Interviewer: The target is a winged helix-turn-helix domain-containing protein from unclassified Anaeromyxobacter, possibly one domain of a longer chain. Domains of this fold commonly bind DNA. Here is the target's sequence: MSTFARRLSLWKLLATSTEPLSLADLARRCGVSKNTAQRDLDALSAAGVGVVEERRGQRLYFSLAPGEWAPSAGHRSAARSERRR
The binder is a 93-residue minibinder, and this is its starting sequence: MKERLKRLLERLESADFTRESAIEVLEELIDVLREIREELPEDSEDYKALRSVAHSFRRALESVRGGDSEVSLEKVRKKAKAFVRLLLEALEE

In silico complex, binder last:
Amino acid sequence: MSTFARRLSLWKLLATSTEPLSLADLARRCGVSKNTAQRDLDALSAAGVGVVEERRGQRLYFSLAPGEWAPSAGHRSAARSERRR
Amino acid sequence: MKERLKRLLERLESADFTRESAIEVLEELIDVLREIREELPEDSEDYKALRSVAHSFRRALESVRGGDSEVSLEKVRKKAKAFVRLLLEALEE
């Protein structure tokens, strides 16, 4: 089950970012290896999440397709969604 | 648990997805999420993630039941499909 929480976190990160993120940025922010981050991106795509790859110079960047829904986007603030603790 | 999630996914992919179908699917999904959480430590990241998802679907369920015309059934359908697929993959590992 830890895989689910990790993939949800990656999805939320993509949803709250104002700019596309590199694989290294995703791995760093999620606290995983780049290989693990790539597997998680593949899983999101397989689940039907609109993940977009974009080349910028020598690197690939990742973002959500326009209009793609995401869980608990940052616009609702973490304080609101986590007070139920 | 996998069989319940697979049946939920089949209903979400059905051409006959209606407001009544959305209510039934969301109720079952919330129940499944609770049952999975009961086997996890409450301080685990998986528990917290599943609780967050259940809370989001509880809000969607309340909106659908209340007849909120701003709630898009297609958005609820897409959200639920993605989560069920991610759960199924996690359970198969």
Where on the target does it sit?

Designer: Mostly on a greasy patch. The target's helices supply Phe4, Ala5, Leu8, Trp11, Ala43, Leu44 and Ala47, and its loops add Met1, Ser2, Gly48, Val49, Gly67, Trp69 and Pro71. Charge is sparse: Arg7, Lys12 and Glu68. The binder's third and fourth helices do nearly all the work. Phe83 and Leu86 press on the target's Phe4 and Trp11, Asp46 hydrogen-bonds to the backbone of Ser2 and Ala5, and Glu89 forms a salt bridge with Arg7.

Interviewer: How solid is the evidence?

Designer: A computational model judges the modelled interfaces, so structures and binding changes alike are computed, not measured.

Interviewer: The starting design is the first lead, then. Glu45Asp/Ala90His changes helix 3 and helix 4. Does the binder bind the target better with this pair?

Designer: Yes, better, by prediction. Glu45 only grazes the target's Ala5, while Asp45 rests against Met1. At position 90, alanine already touches Phe4, and histidine keeps that contact. A larger aromatic side chain probably suits Phe4, but the binder also shifts its pose and the two changes arrive together, so neither earns the credit alone. Both carry forward in the new lead.

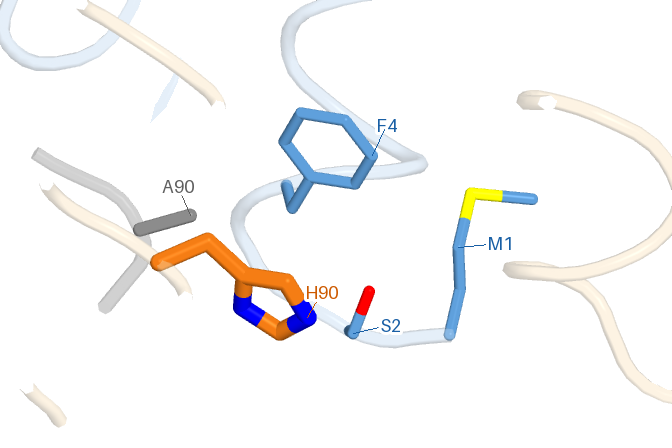
Close-up of the binder change Ala90His, with the old side chain in gray, the new one in orange and the target's Met1, Ser2 and Phe4 in blue. Here and below, any dashes link polar atoms that lie close in one sampled model; the text counts only contacts that most of the models share.

Interviewer: Next is Ala49Gly/Arg59Ser/Lys75Thr/Lys79His, two changes on helix 3 and two on helix 4. Is this variant a weaker or stronger partner for the target?

Designer: Weaker, it appears from the model. Ala49 sits on the target's Ala5 and Leu8, and glycine merely brushes Leu8. Lys75 gives up a hydrogen bond to the backbone of Gly67 when it becomes threonine. His79 gains hydrogen bonds to Glu68 and to the backbone of Trp69, but leaves Trp11. Residue 59 has only faint contact either way. The shorter side chains at 49 and 75 probably cost more than His79 returns, though the four aren't separated. The current lead stays.

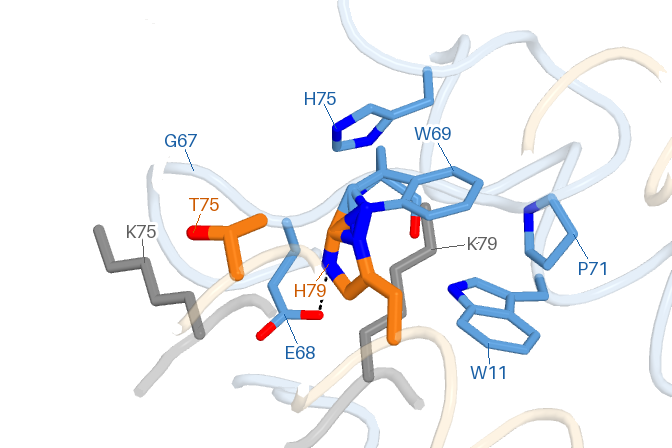
Close-up of the binder changes Lys79His and Lys75Thr near the target's Trp11, Gly67, Glu68, Trp69, Pro71 and His75.

Interviewer: Arg59Lys/Ala82Arg/Leu87Tyr/Glu93Asp puts a long, positive side chain at position 82 on helix 4. Does predicted binding rise?

Designer: No, it falls. Arg82 does form a salt bridge with the target's Glu68 and a hydrogen bond to the backbone of Gly48, but it gives up the contact Ala82 has with Trp11. Tyr87 stays on Phe4, as Leu87 does. Lys59 loses a faint touch on Pro71, and residue 93 has no steady contact before or after. Elsewhere, Ala60 comes off Trp69 and Lys79 comes off Trp11. My inference is that one new charge pair doesn't repay the lost contact with the tryptophans. The lead is unchanged.

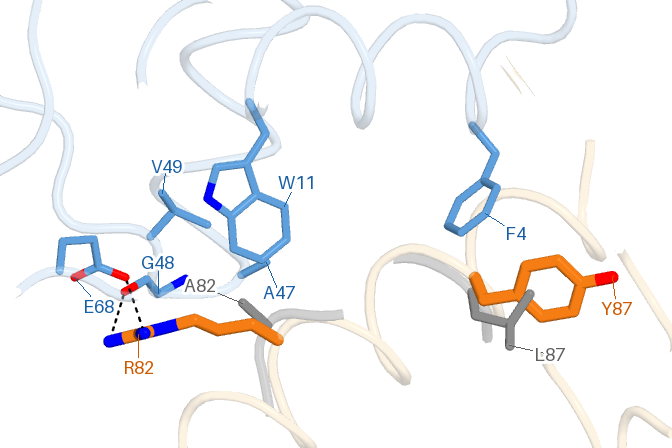
Close-up of the binder changes Ala82Arg and Leu87Tyr near the target's Phe4, Trp11, Ala47, Gly48, Val49 and Glu68.

Interviewer: Now a single change on helix 3, Leu50Tyr. Would it outcompete the current lead for the target?

Designer: Yes, plausibly it would, on the prediction. Leu50 touches only the target's Phe4. Tyr50 keeps Phe4, adds Ala5 and Leu8, and hydrogen-bonds to Ser2. Tyrosine plausibly suits this spot because it offers an aromatic face to greasy neighbors and a polar group to the serine. The pose shifts too, and Asp46 regains Met1 and its bond to the backbone of Ser2. Since this change stands alone, the gain belongs to it, and Tyr50 joins the lead.

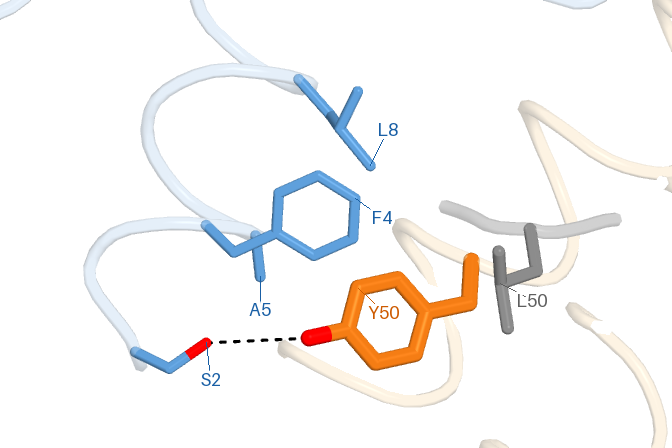
Close-up of the binder change Leu50Tyr near the target's Ser2, Phe4, Ala5 and Leu8.

Interviewer: Lys79Gly/Leu86Ile trims one helix 4 side chain and reshapes another. Should it be avoided?

Designer: Yes, predicted binding drops. Lys79 lies along the target's Trp69, and glycine has no side chain to do that. Leu86 is buried among Phe4, Trp11, Ala43, Leu44 and Ala47; isoleucine keeps Phe4, Trp11 and Ala47 but loses the other two. Asp46 also loses its contacts with Met1 and Ser2. Lost greasy contact is the likely reason, but the pair doesn't show which change matters more. The lead holds.

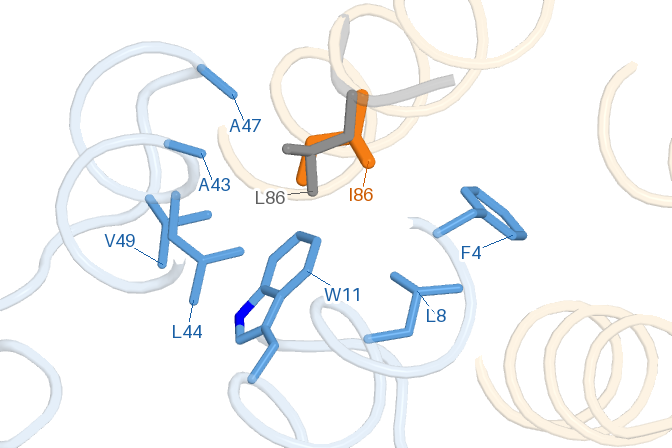
Close-up of the binder change Leu86Ile near the target's Phe4, Leu8, Trp11, Ala43, Leu44, Ala47 and Val49.

Interviewer: Leu86Ile also comes up by itself. Real talk, is it bad news for binding?

Designer: Yes, predicted binding suffers badly. The model can't settle on a reliable placement for this variant, so there are no new contacts to compare with leucine's five. Isoleucine is just as greasy and about the same size, so a difference in side-chain shape is the likeliest culprit. Why the single change fares so poorly when the earlier pair still docks is something the contacts don't explain. Leu86 stays in the lead.

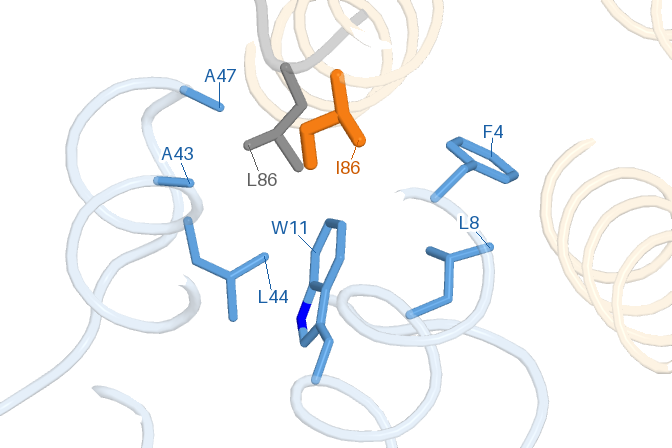
Close-up of the binder change Leu86Ile, made alone, near the target's Phe4, Leu8, Trp11, Ala43, Leu44 and Ala47.

Interviewer: Lys2Glu/Ser56Gln/Ser72Pro/Ala82Asp spreads over helix 1, helix 3, a loop and helix 4. Does the binder bind the target better with these four?

Designer: Yes, better, the model predicts. Residues 2 and 72 have no steady contact before or after. Ser56 hardly reaches Trp69, while Gln56 settles on the target's Pro71. Asp82 keeps Trp11 and trades Ala47 for Gly48 and Val49. It sits near Glu68, a like charge that should be unfavorable, yet Lys78 now forms a salt bridge with that same Glu68 and a hydrogen bond to the backbone of Gly48. Lys78's new partners may outweigh the repulsion, but the four changes can't be ranked. All of them enter the lead.

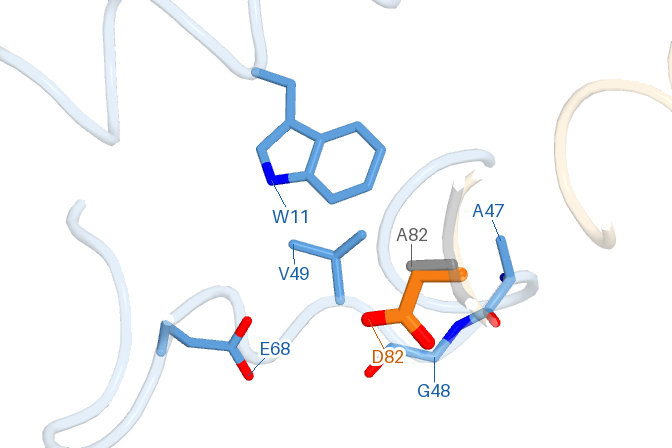
Close-up of the binder change Ala82Asp near the target's Trp11, Ala47, Gly48, Val49 and Glu68.

Interviewer: Gln56Phe/Lys79His adds two aromatic rings, one on helix 3 and one on helix 4. Is this variant a weaker or stronger partner?

Designer: Apparently neither; the prediction puts it level with the lead. Gln56 rests on the target's Pro71, whereas Phe56 turns to Trp11, Ala15 and Thr16. His79 keeps Trp11 but swaps Trp69 for Ala15. The pose shifts, Val53 gains Lys12, and Ala60 loses Trp69. New greasy contacts seem to offset the lost ones. With no gain, the lead remains as it is.

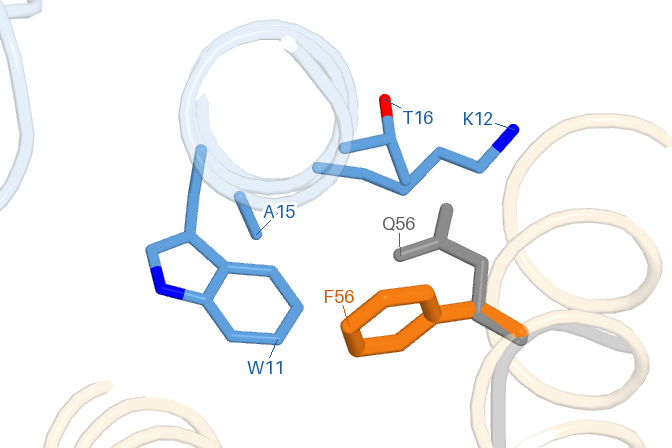
Close-up of the binder change Gln56Phe, with the old binder laid onto the new pose, near the target's Trp11, Lys12, Ala15 and Thr16.

Interviewer: Glu20Ser/Ala60Ile touches helix 2 and helix 3. Does predicted binding rise?

Designer: No, it falls a long way. Residue 20 has no steady contact in either version. Ala60 is small and sits against the target's Trp69; Ile60 makes no steady contact at all. The pose shifts, and Asp46 loses Met1 and Ala5. Isoleucine may simply be too bulky for that spot, although Glu20Ser isn't ruled out. The lead keeps Ala60.

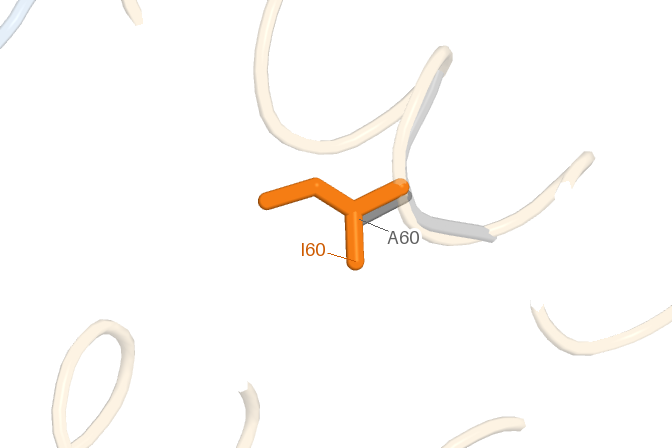
Close-up of the binder change Ala60Ile, with the old binder laid onto the new pose and no target residue close enough to be drawn.

Interviewer: Lys78Leu/His90Gln changes two helix 4 residues. Would it outcompete the current lead?

Designer: No, plausibly it would lose, and by a large predicted margin. In the lead, Lys78 holds the target's Glu68 through a salt bridge and bonds to the backbone of Gly48, while His90 lies on Phe4. The variant has no dependable modelled pose, so its own contacts can't be read. Leucine has no charge to offer Glu68, which is a likely part of the problem, but the two changes aren't separated. The lead stands.

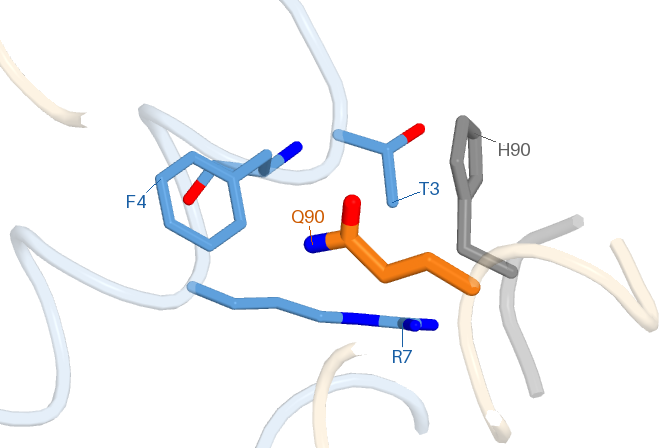
Close-up of the binder change His90Gln near the target's Thr3, Phe4 and Arg7.

Interviewer: Gln56Phe returns, this time without a change at position 79. Should it be avoided?

Designer: Yes, predicted binding drops. Phe56 again leaves the target's Pro71 for Trp11 and Thr16, and the pose shifts. Asp46 loses Met1, while Ala49 and Tyr50 both lose Ala5. The likely cost is that loosened edge around Met1 and Ala5. With Lys79His alongside, the same phenylalanine is predicted to break even, so the histidine seems to help in that setting. Gln56 stays in the lead.

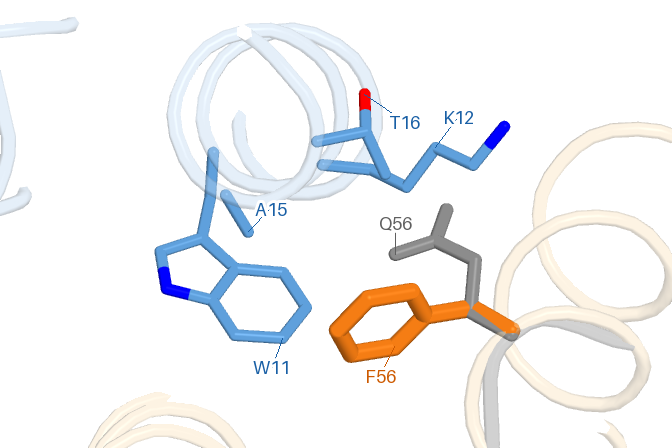
Close-up of the binder change Gln56Phe, made alone, with the old binder laid onto the new pose, near the target's Trp11, Lys12, Ala15 and Thr16.

Interviewer: Asp46Leu/Gln56Arg/Ala60Thr/Leu86Phe changes three helix 3 residues and one on helix 4. Real talk, is it bad news for binding?

Designer: Yes, predicted binding suffers severely, with no trustworthy pose for the variant. All four positions are in use in the lead: Asp46 hydrogen-bonds to the target's Ser2, Gln56 rests on Pro71, Ala60 on Trp69, and Leu86 among Phe4, Trp11, Ala43, Leu44 and Ala47. Leucine can't replace aspartate's hydrogen bonds, which probably hurts, but the blame can't be divided. The lead is untouched.

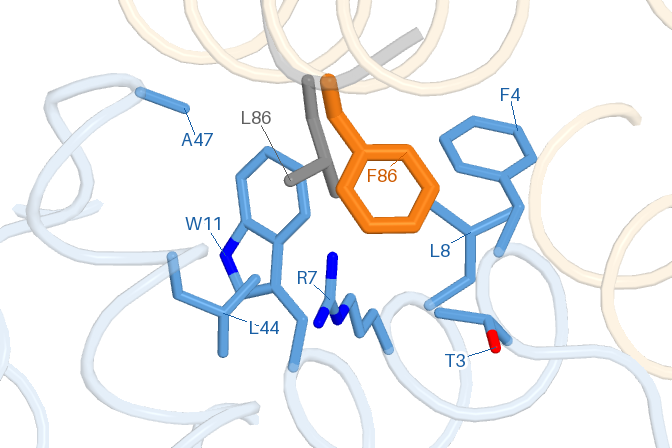
Close-up of the binder change Leu86Phe, with the variant laid onto the earlier design's pose, near the target's Thr3, Phe4, Arg7, Leu8, Trp11, Leu44 and Ala47.

Interviewer: Gln56Lys/Ala60Gly/Asp82Arg/Leu87Arg adds three positive charges. Does the binder bind the target better with them?

Designer: No, worse, according to the model. Lys56 and Gly60 make no steady contact, so Pro71 and Trp69 lose those partners. Arg82 replaces a like charge near the target's Glu68 with a salt bridge, and Arg87 still reaches Phe4. Yet Lys78 loses its bond to the backbone of Gly48, and Ala49 loses Ala5. The better charge match at 82 probably doesn't cover those losses. The lead carries on unchanged.

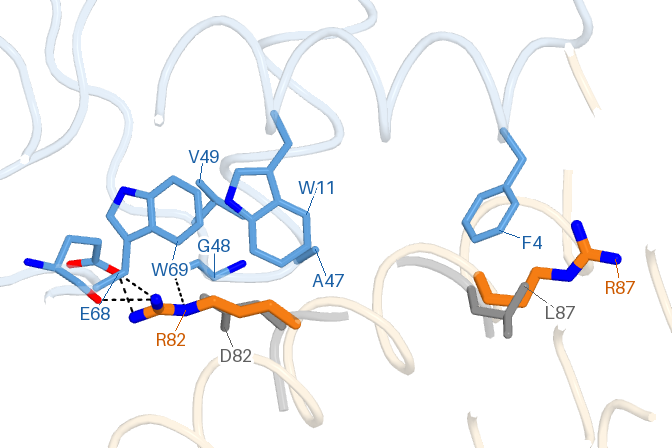
Close-up of the binder changes Asp82Arg and Leu87Arg near the target's Phe4, Trp11, Ala47, Gly48, Val49, Glu68 and Trp69.

Interviewer: Asp45Met/Val53Ile/Lys75Phe/Lys79Met makes helices 3 and 4 greasier. Is the variant a weaker or stronger partner?

Designer: Weaker, it appears from the prediction. Met45 stays on the target's Met1 and Ile53 stays on Leu8, so little changes there. Phe75 keeps Gly67 but loses Trp69, and Met79 keeps Trp69 but loses Trp11. Thinner contact with the two tryptophans is a plausible reason, with the four changes still entangled. The lead keeps its lysines.

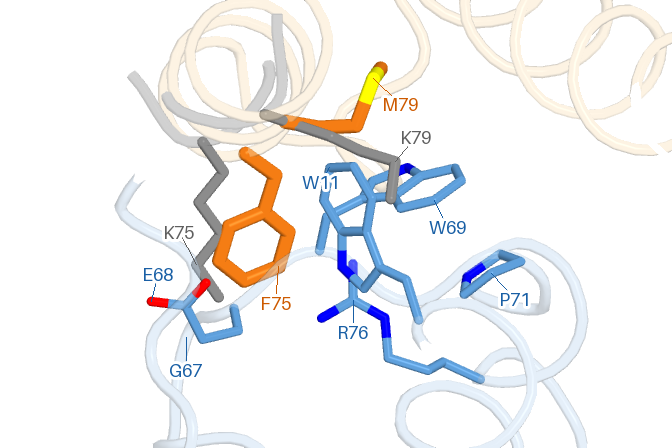
Close-up of the binder changes Lys75Phe and Lys79Met near the target's Trp11, Gly67, Glu68, Trp69, Pro71 and Arg76.

Interviewer: Asp45Ile/Asp46Arg/Asp82Gly/His90Phe removes three acidic side chains. Does predicted binding rise?

Designer: No, it falls steeply, and no pose can be relied on. In the lead, Asp45 touches the target's Met1, Asp46 bonds to Ser2, Asp82 contacts Trp11, Gly48 and Val49, and His90 covers Phe4. Arginine reverses the charge at position 46, likely spoiling the arrangement at Ser2, but any of the four could contribute. The lead remains.

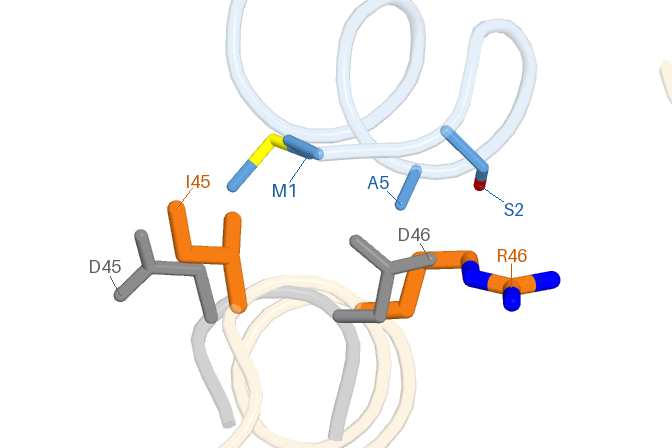
Close-up of the binder changes Asp46Arg and Asp45Ile, with the variant laid onto the earlier design's pose, near the target's Met1, Ser2 and Ala5.

Interviewer: Val32Ala/Arg34Glu/Gln56Leu/Asp82Gly pairs two helix 2 changes with one each on helices 3 and 4. Would it outcompete the current lead?

Designer: No, plausibly it would lose, again by a wide predicted margin. Residues 32 and 34 have no steady contact before or after. Leu56 leaves the target's Pro71 for Trp11 and Thr16, and Gly82 only skims Trp11 and Val49. The pose shifts and Asp46 loses Met1 and Ser2. Glycine's missing side chain probably matters, but it isn't tested alone.

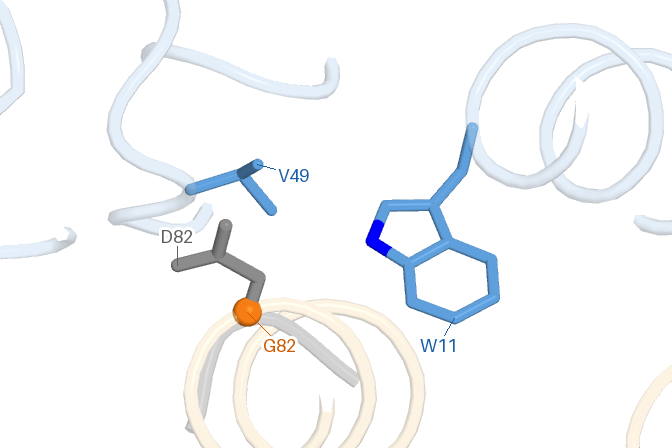
Close-up of the binder change Asp82Gly, with the old binder laid onto the new pose, near the target's Trp11 and Val49.

Interviewer: So which design finishes as the overall best?

Designer: The one carrying Lys2Glu, Glu45Asp, Leu50Tyr, Ser56Gln, Ser72Pro, Ala82Asp and Ala90His. It is predicted to bind far better than the starting design, with a confident modelled interface. Its sequence is: MEERLKRLLERLESADFTRESAIEVLEELIDVLREIREELPEDSDDYKAYRSVAHQFRRALESVRGGDSEVPLEKVRKKAKDFVRLLLEHLEE

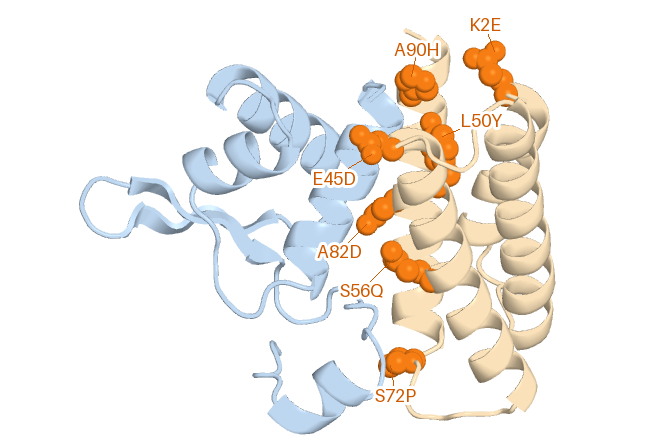
The whole final complex, with the target in pale blue, the binder in pale orange and the side chains that differ from the start shown as orange spheres.

Interviewer: What does this target want from a binder?

Designer: The predictions favor a greasy, partly aromatic core with a few well-placed polar groups. Tyr50 is the clearest lesson, since it wins alone beside the target's Phe4, Ala5, Leu8 and Ser2. Leu86 is the next clearest: isoleucine alone is predicted to do great harm, and phenylalanine appears only in a group that fails. Phe83 works in the same core but is never varied.

At the edges, keep Asp46 for Ser2, and Lys78 for Glu68 and the backbone of Gly48. Keep a small alanine at 60 against Trp69; glycine, threonine and isoleucine all appear in losing groups. Lysines at 75 and 79 suit the Gly67 and Trp69 side, though histidine at 79 may be tolerated beside Phe56. Gln56 looks better than phenylalanine, which loses alone. His90 on Phe4 and Asp82 near Trp11 both arrive in winning groups, so their own shares are unknown.

What should be avoided is swapping these side chains for glycine, or chasing Glu68 with arginine at 82: both variants carrying it are predicted to lose, despite the salt bridge. Most of those warnings come from grouped changes, so they are leanings, not rules.